Client: The target is glucosamine-6-phosphate isomerase from Salarias fasciatus.

Target sequence: MRLVILDDYELASEWAAKYIRNRIIQFQPTAERYFTLGLPTGSTPYGCYLKLIEFYRRGELSFKYVKTFNMDEYVGLPRAHPESYHSYMWNNFFKHIDIDPANAHILDGNAENLEAECEAYEQKIADAGGIQLFVGGIGPDGHIAFNEPGSSLVSRTRVKTLAKDTIVANARFFGNDLSKVPTMALTVGVGTVMDAKEVLILITGAHKAFALYKAIEEGVNHMWTVSAFQQHPRTIFICDEDATLELRVKTVKYFKGLMHVHNKLVEPLLSIKDL

Starting minibinder: MEEEIRKILKKMNREELKELRRIVNGAFLIAWDYKLLGGKDFKKFMEFFKVFTKVVAELIEEQ

Here is the predicted structure of the unmutated complex.
Amino acid sequence: MRLVILDDYELASEWAAKYIRNRIIQFQPTAERYFTLGLPTGSTPYGCYLKLIEFYRRGELSFKYVKTFNMDEYVGLPRAHPESYHSYMWNNFFKHIDIDPANAHILDGNAENLEAECEAYEQKIADAGGIQLFVGGIGPDGHIAFNEPGSSLVSRTRVKTLAKDTIVANARFFGNDLSKVPTMALTVGVGTVMDAKEVLILITGAHKAFALYKAIEEGVNHMWTVSAFQQHPRTIFICDEDATLELRVKTVKYFKGLMHVHNKLVEPLLSIKDL
Amino acid sequence: MEEEIRKILKKMNREELKELRRIVNGAFLIAWDYKLLGGKDFKKFMEFFKVFTKVVAELIEEQ
Repeated sequence: MRLVILDDYELASEWAAKYIRNRIIQFQPTAERYFTLGLPTGSTPYGCYLKLIEFYRRGELSFKYVKTFNMDEYVGLPRAHPESYHSYMWNNFFKHIDIDPANAHILDGNAENLEAECEAYEQKIADAGGIQLFVGGIGPDGHIAFNEPGSSLVSRTRVKTLAKDTIVANARFFGNDLSKVPTMALTVGVGTVMDAKEVLILITGAHKAFALYKAIEEGVNHMWTVSAFQQHPRTIFICDEDATLELRVKTVKYFKGLMHVHNKLVEPLLSIKDL
Repeated sequence: MEEEIRKILKKMNREELKELRRIVNGAFLIAWDYKLLGGKDFKKFMEFFKVFTKVVAELIEEQ
């Protein structure tokens, strides 16, 4: 496990975007061999998506032979609804790049049989050859996707009931009418993300600091589902300085020291220089 | 909106722009993650945030 500590959200986003770009380029995708990329929504990846769009517009990166698989989607929310994760991805990423729409996969929260949709999603991932790089963020409670506290660390793609606090918090995006707020979501499981060749988790902001502490300084714990990735052989955590506020100083110094060695000797193309 | 923001921000140096961006990014993360703004106000904030982020990046690049 690597922890990459950047000065702020902007630099963390840029480092993540450069890593994604370099992994796609190094893979050399073609019409016969697609690069498979797992993707999140929310505030955390937003800056990363802006940088990826920038790389595309500069001619540095193409998504023509990339397949994407998003982590989650609300049940029963129209696809075009402003609060759908489908709308998030199209408005903030997919419509700005050259990905083939047929290769941008998002769980269908309006499927007639939700369990069959989840099984089909897992099969689509397997048929694509598995995920090469799964990008994620976490909530302040250390959850990844909708794998909230208490979720199985070997869970697969499934239907999840949303926590009451999540439903209440969401109400202000549905006219403060709780009856219109989604109560369920389709989500990849912790096990689904663990199957990826590489995992890249962004953790930014001071409100994530306790979750980062739980993720890396304490043991694997299903009340902090992100902690499962301590067991993944190729996981990178990327954070800003604000997210380190609950880490021991010795831990911060240790990983900053390792980052210097990695940037000089192991992955010079992944180094964030001149920023 | 964009030209007004650019007019204000072009008076700032590289370090002042980076500091302001850090503060605005912090507000963005908290407002999103804790759902602090209602849907209408959040839309207005996101319109501002997109333009602000673009202009700051361009001004830093020019310096």

Consultant: Every structure and outcome here is a computer prediction, with no lab measurement behind it.

Client: If W32A is the only swap in the starting binder, does binding stay the same?

Consultant: No, predicted binding decreases. W32, on the binder's second helix, rests against target G42, S43 and Y88, whereas alanine only grazes S43. That patch probably needs a larger side chain. The starting design remains the template, the best design so far.

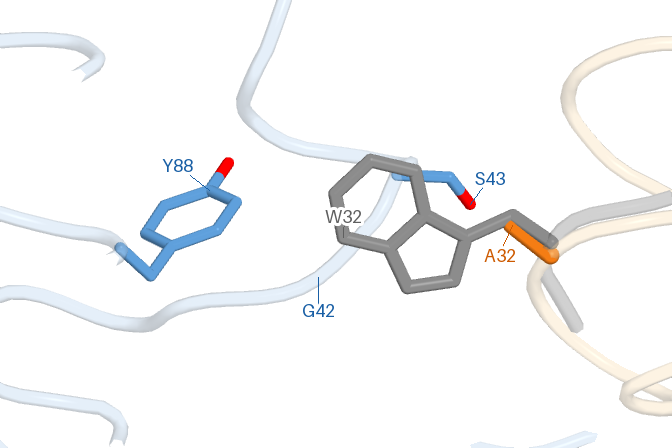
W32A beside target G42, S43 and Y88, with the old side chain gray, the new one orange and target residues blue. These views use one predicted model apiece and draw its polar contacts as dashes; the text goes by what most predictions agree on, which may be fewer bonds.

Client: Is binding lower or higher after T53A?

Consultant: Lower in the prediction, so T53 stays. Neither residue at this third-helix position holds a steady target contact. A few contacts shift elsewhere, but they don't clearly explain the loss.

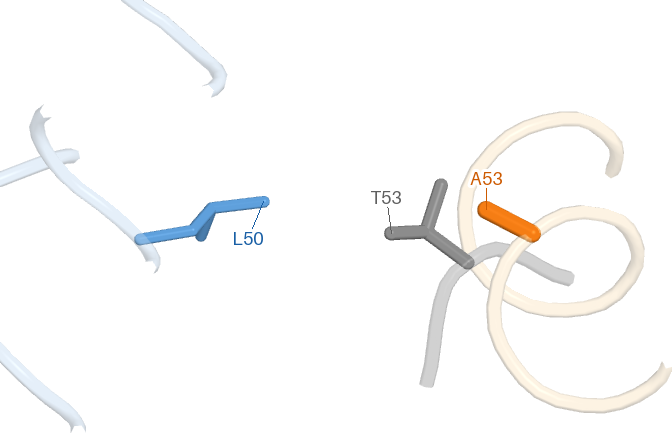
T53A near target L50.

Client: Does G39P weaken or strengthen the binder's grip?

Consultant: It strengthens the modelled grip and enters the template. Glycine's backbone hydrogen bond to target R172 gives way to proline packing against target F173. Binder R21 also gains a salt bridge to target D8, and binder W32 reaches target Y46. Proline may both add nonpolar contact and steady the start of the third helix.

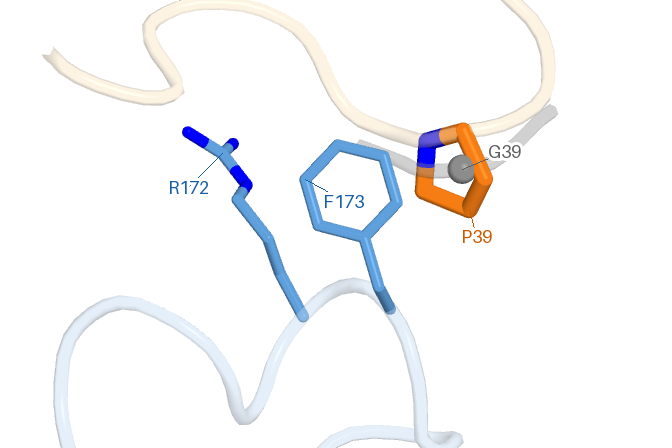
G39P with target R172 and F173.

Client: What is your verdict on N25S, W32Y, M46Q and K50A together?

Consultant: Favourable; predicted binding goes up, and all four carry forward. Binder Q46 keeps methionine's contact with target Y46, and its amide adds a hydrogen bond to target N92. Serine still meets target Y9, tyrosine covers target G42, S43 and Y88 but loses Y46, and alanine makes only glancing contact. The new hydrogen bond may help, but this trial isolates no swap.

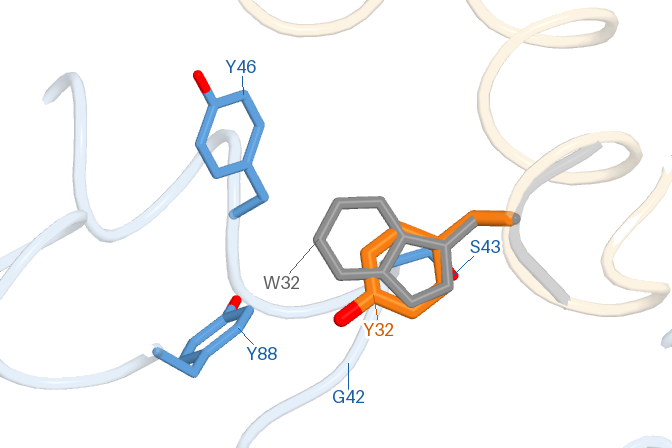
W32Y among target G42, S43, Y46 and Y88.

Client: Tag the variant with Y32W, P39G and A50E: better, worse or tie.

Consultant: Worse, as predicted, so the template stands. Tryptophan regains target Y46 and glutamate meets target L50, but glycine nearly loses target F173. Removing proline is a plausible cause, given its earlier benefit alone, though a charge against leucine could also cost something.

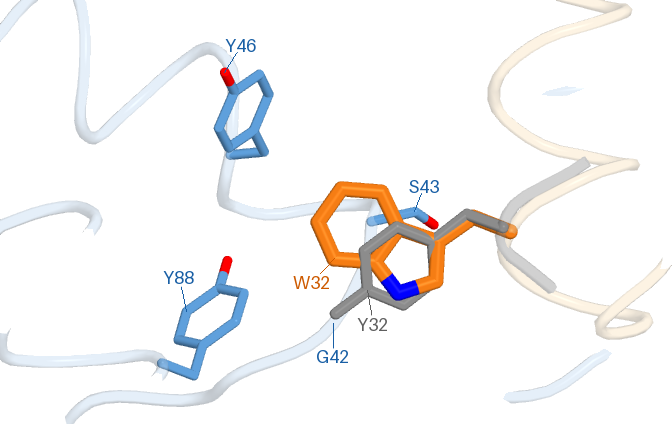
Y32W among target G42, S43, Y46 and Y88.

Client: If R22K, I30M and T53L are the only differences from the template, is binding unchanged?

Consultant: No, computed binding increases, and the template takes all three. Binder position 22 trades a salt bridge with target D242 for packing against target D8. Methionine keeps isoleucine's contact with target H207, and leucine settles against target E10, which threonine only brushed. Better packing may be responsible, but the credit can't be divided.

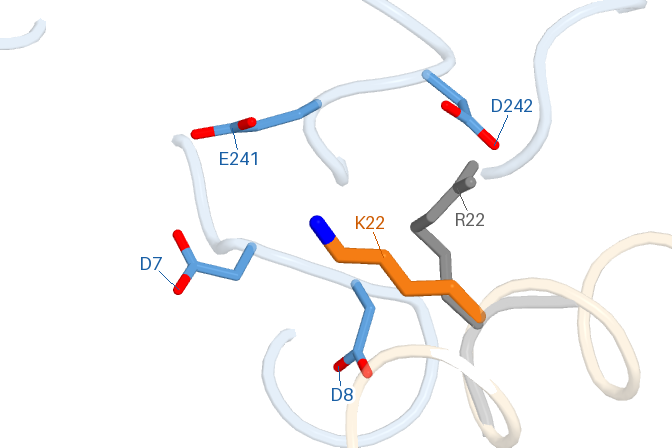
R22K with target D7, D8, E241 and D242.

Client: Does L29Q leave binding lower or higher?

Consultant: Neither; it is predicted to be essentially the same, and L29 stays. Glutamine fits against target Y9, S43 and T204 as leucine does, adding a hydrogen bond to T204. That bond may merely repay the cost of taking an amide out of water.

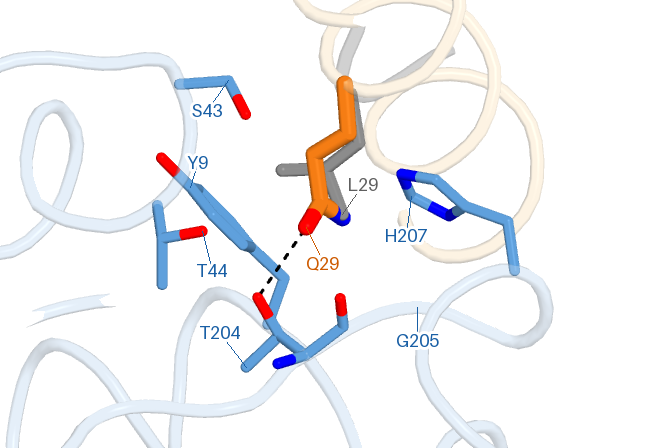
L29Q with target Y9, S43 and T204.

Client: Do R21Y, Y34L and L37Y weaken or strengthen the grip?

Consultant: They greatly weaken the predicted grip and are dropped. In the template, binder R21 pairs with target D8, binder Y34 lies against target P140 and H207, and binder loop residue L37 hardly reaches the target. The variant has no reliable placement, so blaming the loss of that charge or ring is only an inference.

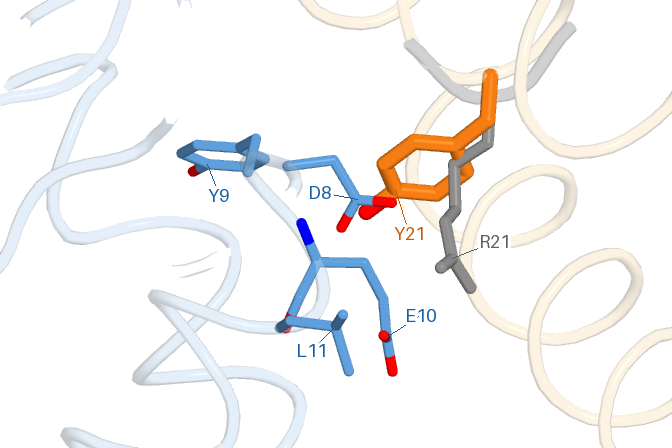
R21Y near target D8, Y9, E10 and L11.

Client: How do you judge G38Y, P39I and L53N?

Consultant: Unfavourable; modelled binding goes down, and none is kept. Tyrosine in the binder's loop reaches target R172 and hydrogen-bonds to N176, isoleucine touches target E83 as well as F173, and asparagine retains target E10. The added contacts don't explain the decline. Glycine and proline may suit the backbone at this turn better.

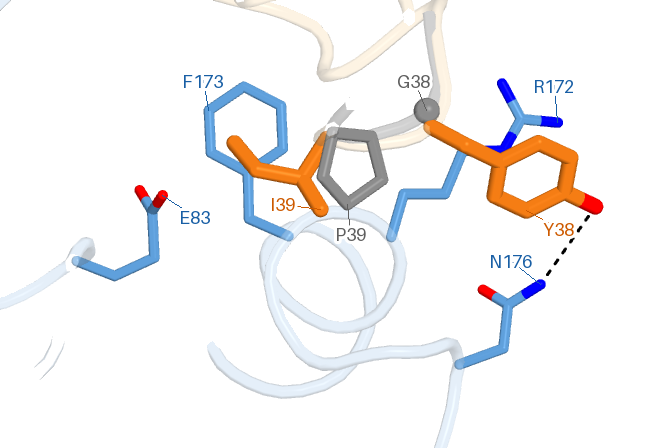
P39I and G38Y with target E83, R172, F173 and N176.

Client: Better, worse or tie for K22Q, Y32R and Y34W?

Consultant: Far worse in the prediction, so the template holds. The original side chains all touch the target: lysine at D8, and the tyrosines around S43 and H207. The variant's position is too uncertain to show what replaces those contacts, and no single swap can be blamed.

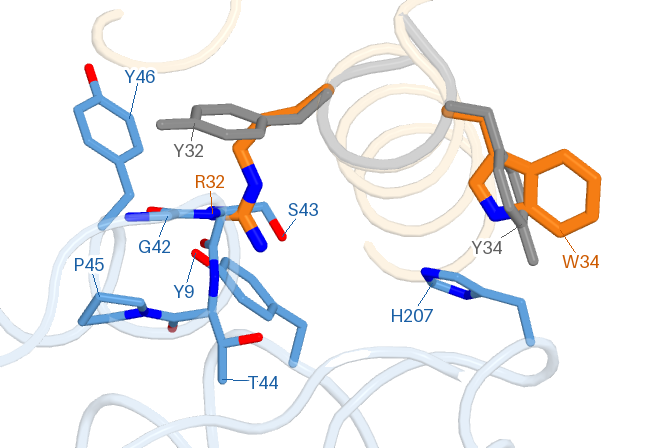
Y34W and Y32R laid onto the template's pose, near target G42, S43, Y46 and H207.

Client: With F42M as the sole difference, does binding stay the same?

Consultant: No, it is predicted to increase, and M42 joins the template. Neither side chain steadily touches the target. Elsewhere, binder A50 gains target Y46 while binder Y32 loses target Y88. The benefit may be indirect, through how the third helix settles.

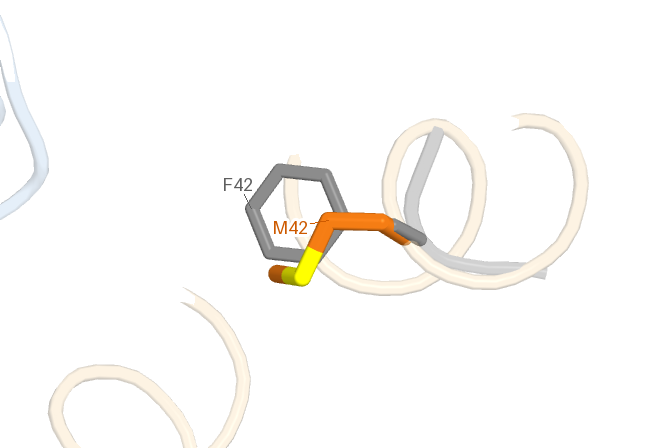
F42M, with no target residue close enough to draw.

Client: Is binding lower or higher with K35R?

Consultant: Neither; computed binding is about level, so K35 stays. Both residues reach from the binder's loop to target A169 and F173 and form hydrogen bonds with N170 and R172. Arginine adds a salt bridge to target E83 but loses packing against N170, with no evident net gain.

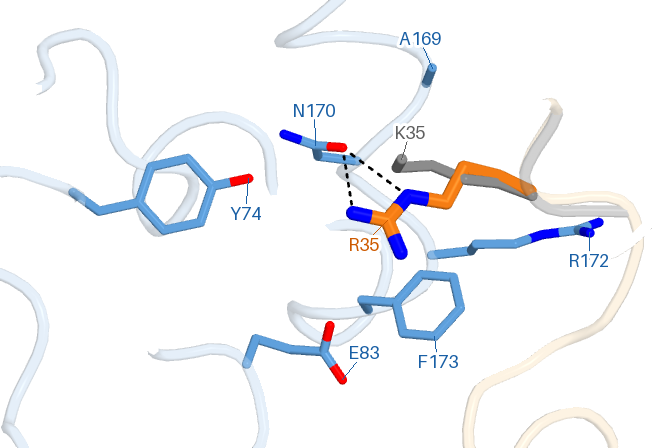
K35R with target E83, A169, N170, R172 and F173.

Client: Do R21E, L29K, L36R and F49H loosen or tighten the grip?

Consultant: They loosen the predicted grip sharply and are discarded. No trustworthy bound arrangement emerges. Judging from the template, glutamate might repel target D8 and E10, while lysine and histidine make the packing around target Y9 more polar. Binder L36 bonds to target R172 through backbone, so arginine's effect there is unclear.

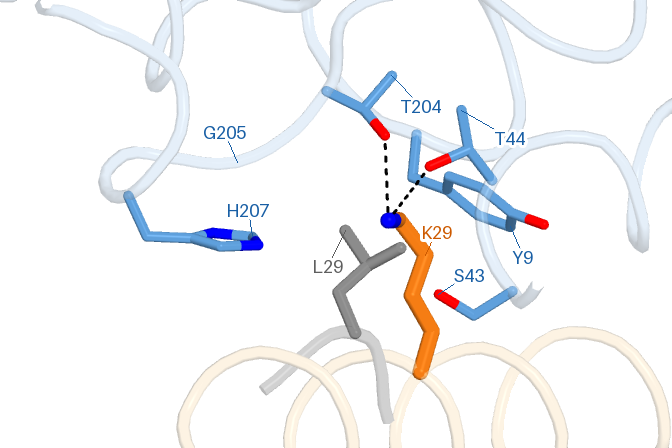
L29K near target Y9, S43 and T204.

Client: What verdict does D33H get?

Consultant: Strongly unfavourable; predicted binding falls a long way, and D33 stays. This second-helix aspartate hydrogen-bonds to target S43 and H207 and forms a salt bridge with K208. Histidine merely leans on target P140 and H207, and binder Y34 loses P140. The site appears to need a compact, negatively charged acceptor.

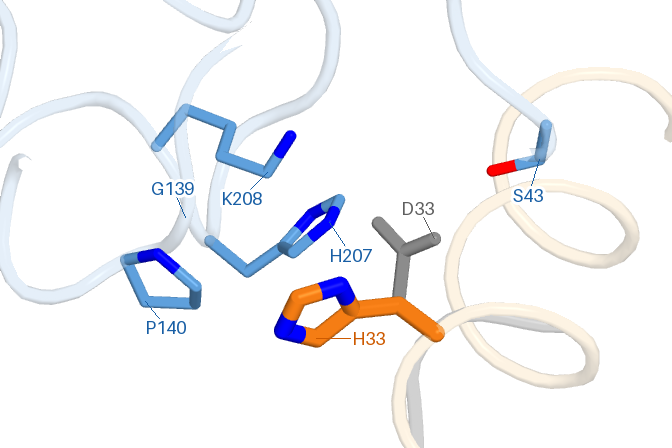
D33H with target S43, P140, H207 and K208.

Client: Which tag fits K18R, R21F and F49L: better, worse or tie?

Consultant: Worse, by a wide predicted margin, so none carries forward. Binder position 18 stays peripheral. Phenylalanine at 21 touches target D8 and E10 but cannot form the salt bridge, and leucine at 49 keeps target Y46 but loses Y9. Either loss could matter.

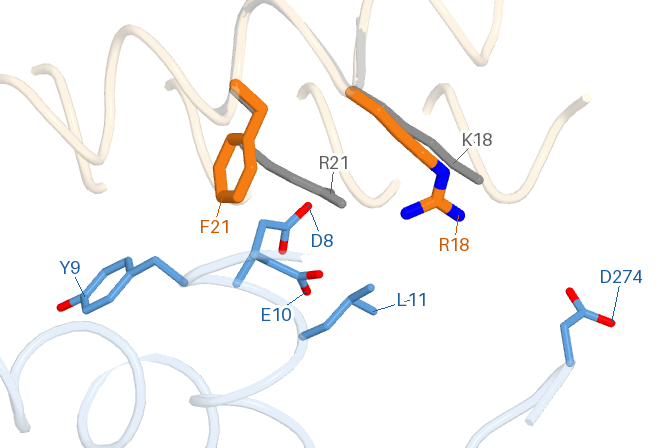
R21F and K18R near target D8, E10 and L11.

Client: If only R21L, L29F, L36F and G38R differ from the template, does binding hold level?

Consultant: No, modelled binding drops steeply, and the template is unchanged. The salt bridge to target D8 and the backbone hydrogen bond to target R172 disappear, while binder R38 only skims R172. Binder F29 leaves target S43 for G205 and H207, possibly crowding binder D33 and Y34, which both lose packing. The trial can't separate these effects.

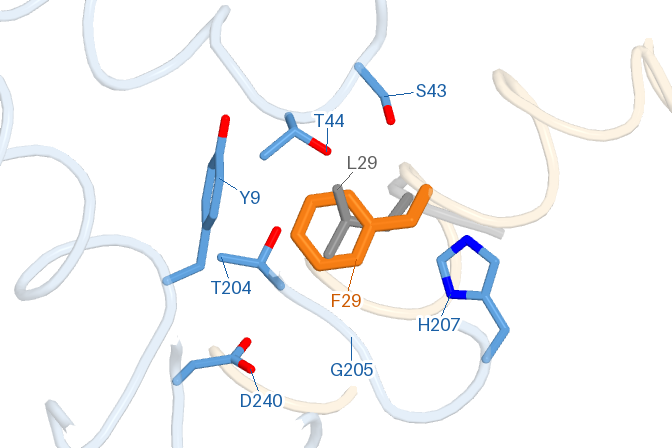
L29F with target Y9, S43, T204, G205 and H207.

Client: Which design comes out best overall?

Consultant: The one carrying R22K, N25S, I30M, W32Y, G39P, F42M, M46Q, K50A and T53L. It is predicted to bind far better than the start, with a confidently modelled interface.

Final sequence: MEEEIRKILKKMNREELKELRKIVSGAFLMAYDYKLLGPKDMKKFQEFFAVFLKVVAELIEEQ

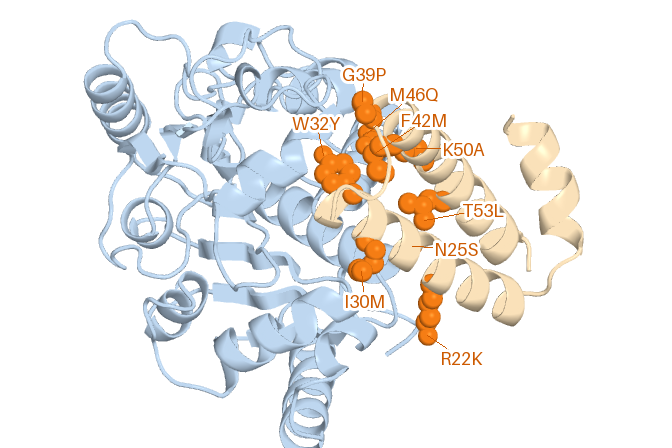
The final complex, with the target pale blue, the binder pale orange and side chains that differ from the start as orange spheres.

Client: What does this target want from a binder?

Consultant: On the binder's second helix, the predictions favour aspartate at 33 for target S43, H207 and K208, and an aromatic ring at 32 over target G42 and S43. On the third, they favour proline at 39 against target F173 and methionine at 42. Single swaps support each of these positions. Binder position 29 accepts leucine or glutamine, and 35 accepts lysine or arginine.

Combined swaps suggest, less certainly, keeping binder R21 by target D8 and E10, binder Y34 by target P140 and H207, binder Q46 by target N92, binder F49 by target Y9 and Y46, and binder L53 by target E10.

The predictions argue against histidine at 33, alanine at 32 or 53, and combinations that remove binder R21, Y34 or P39. An extra hydrogen bond or salt bridge doesn't by itself raise predicted binding, so preserve the established contacts before adding more.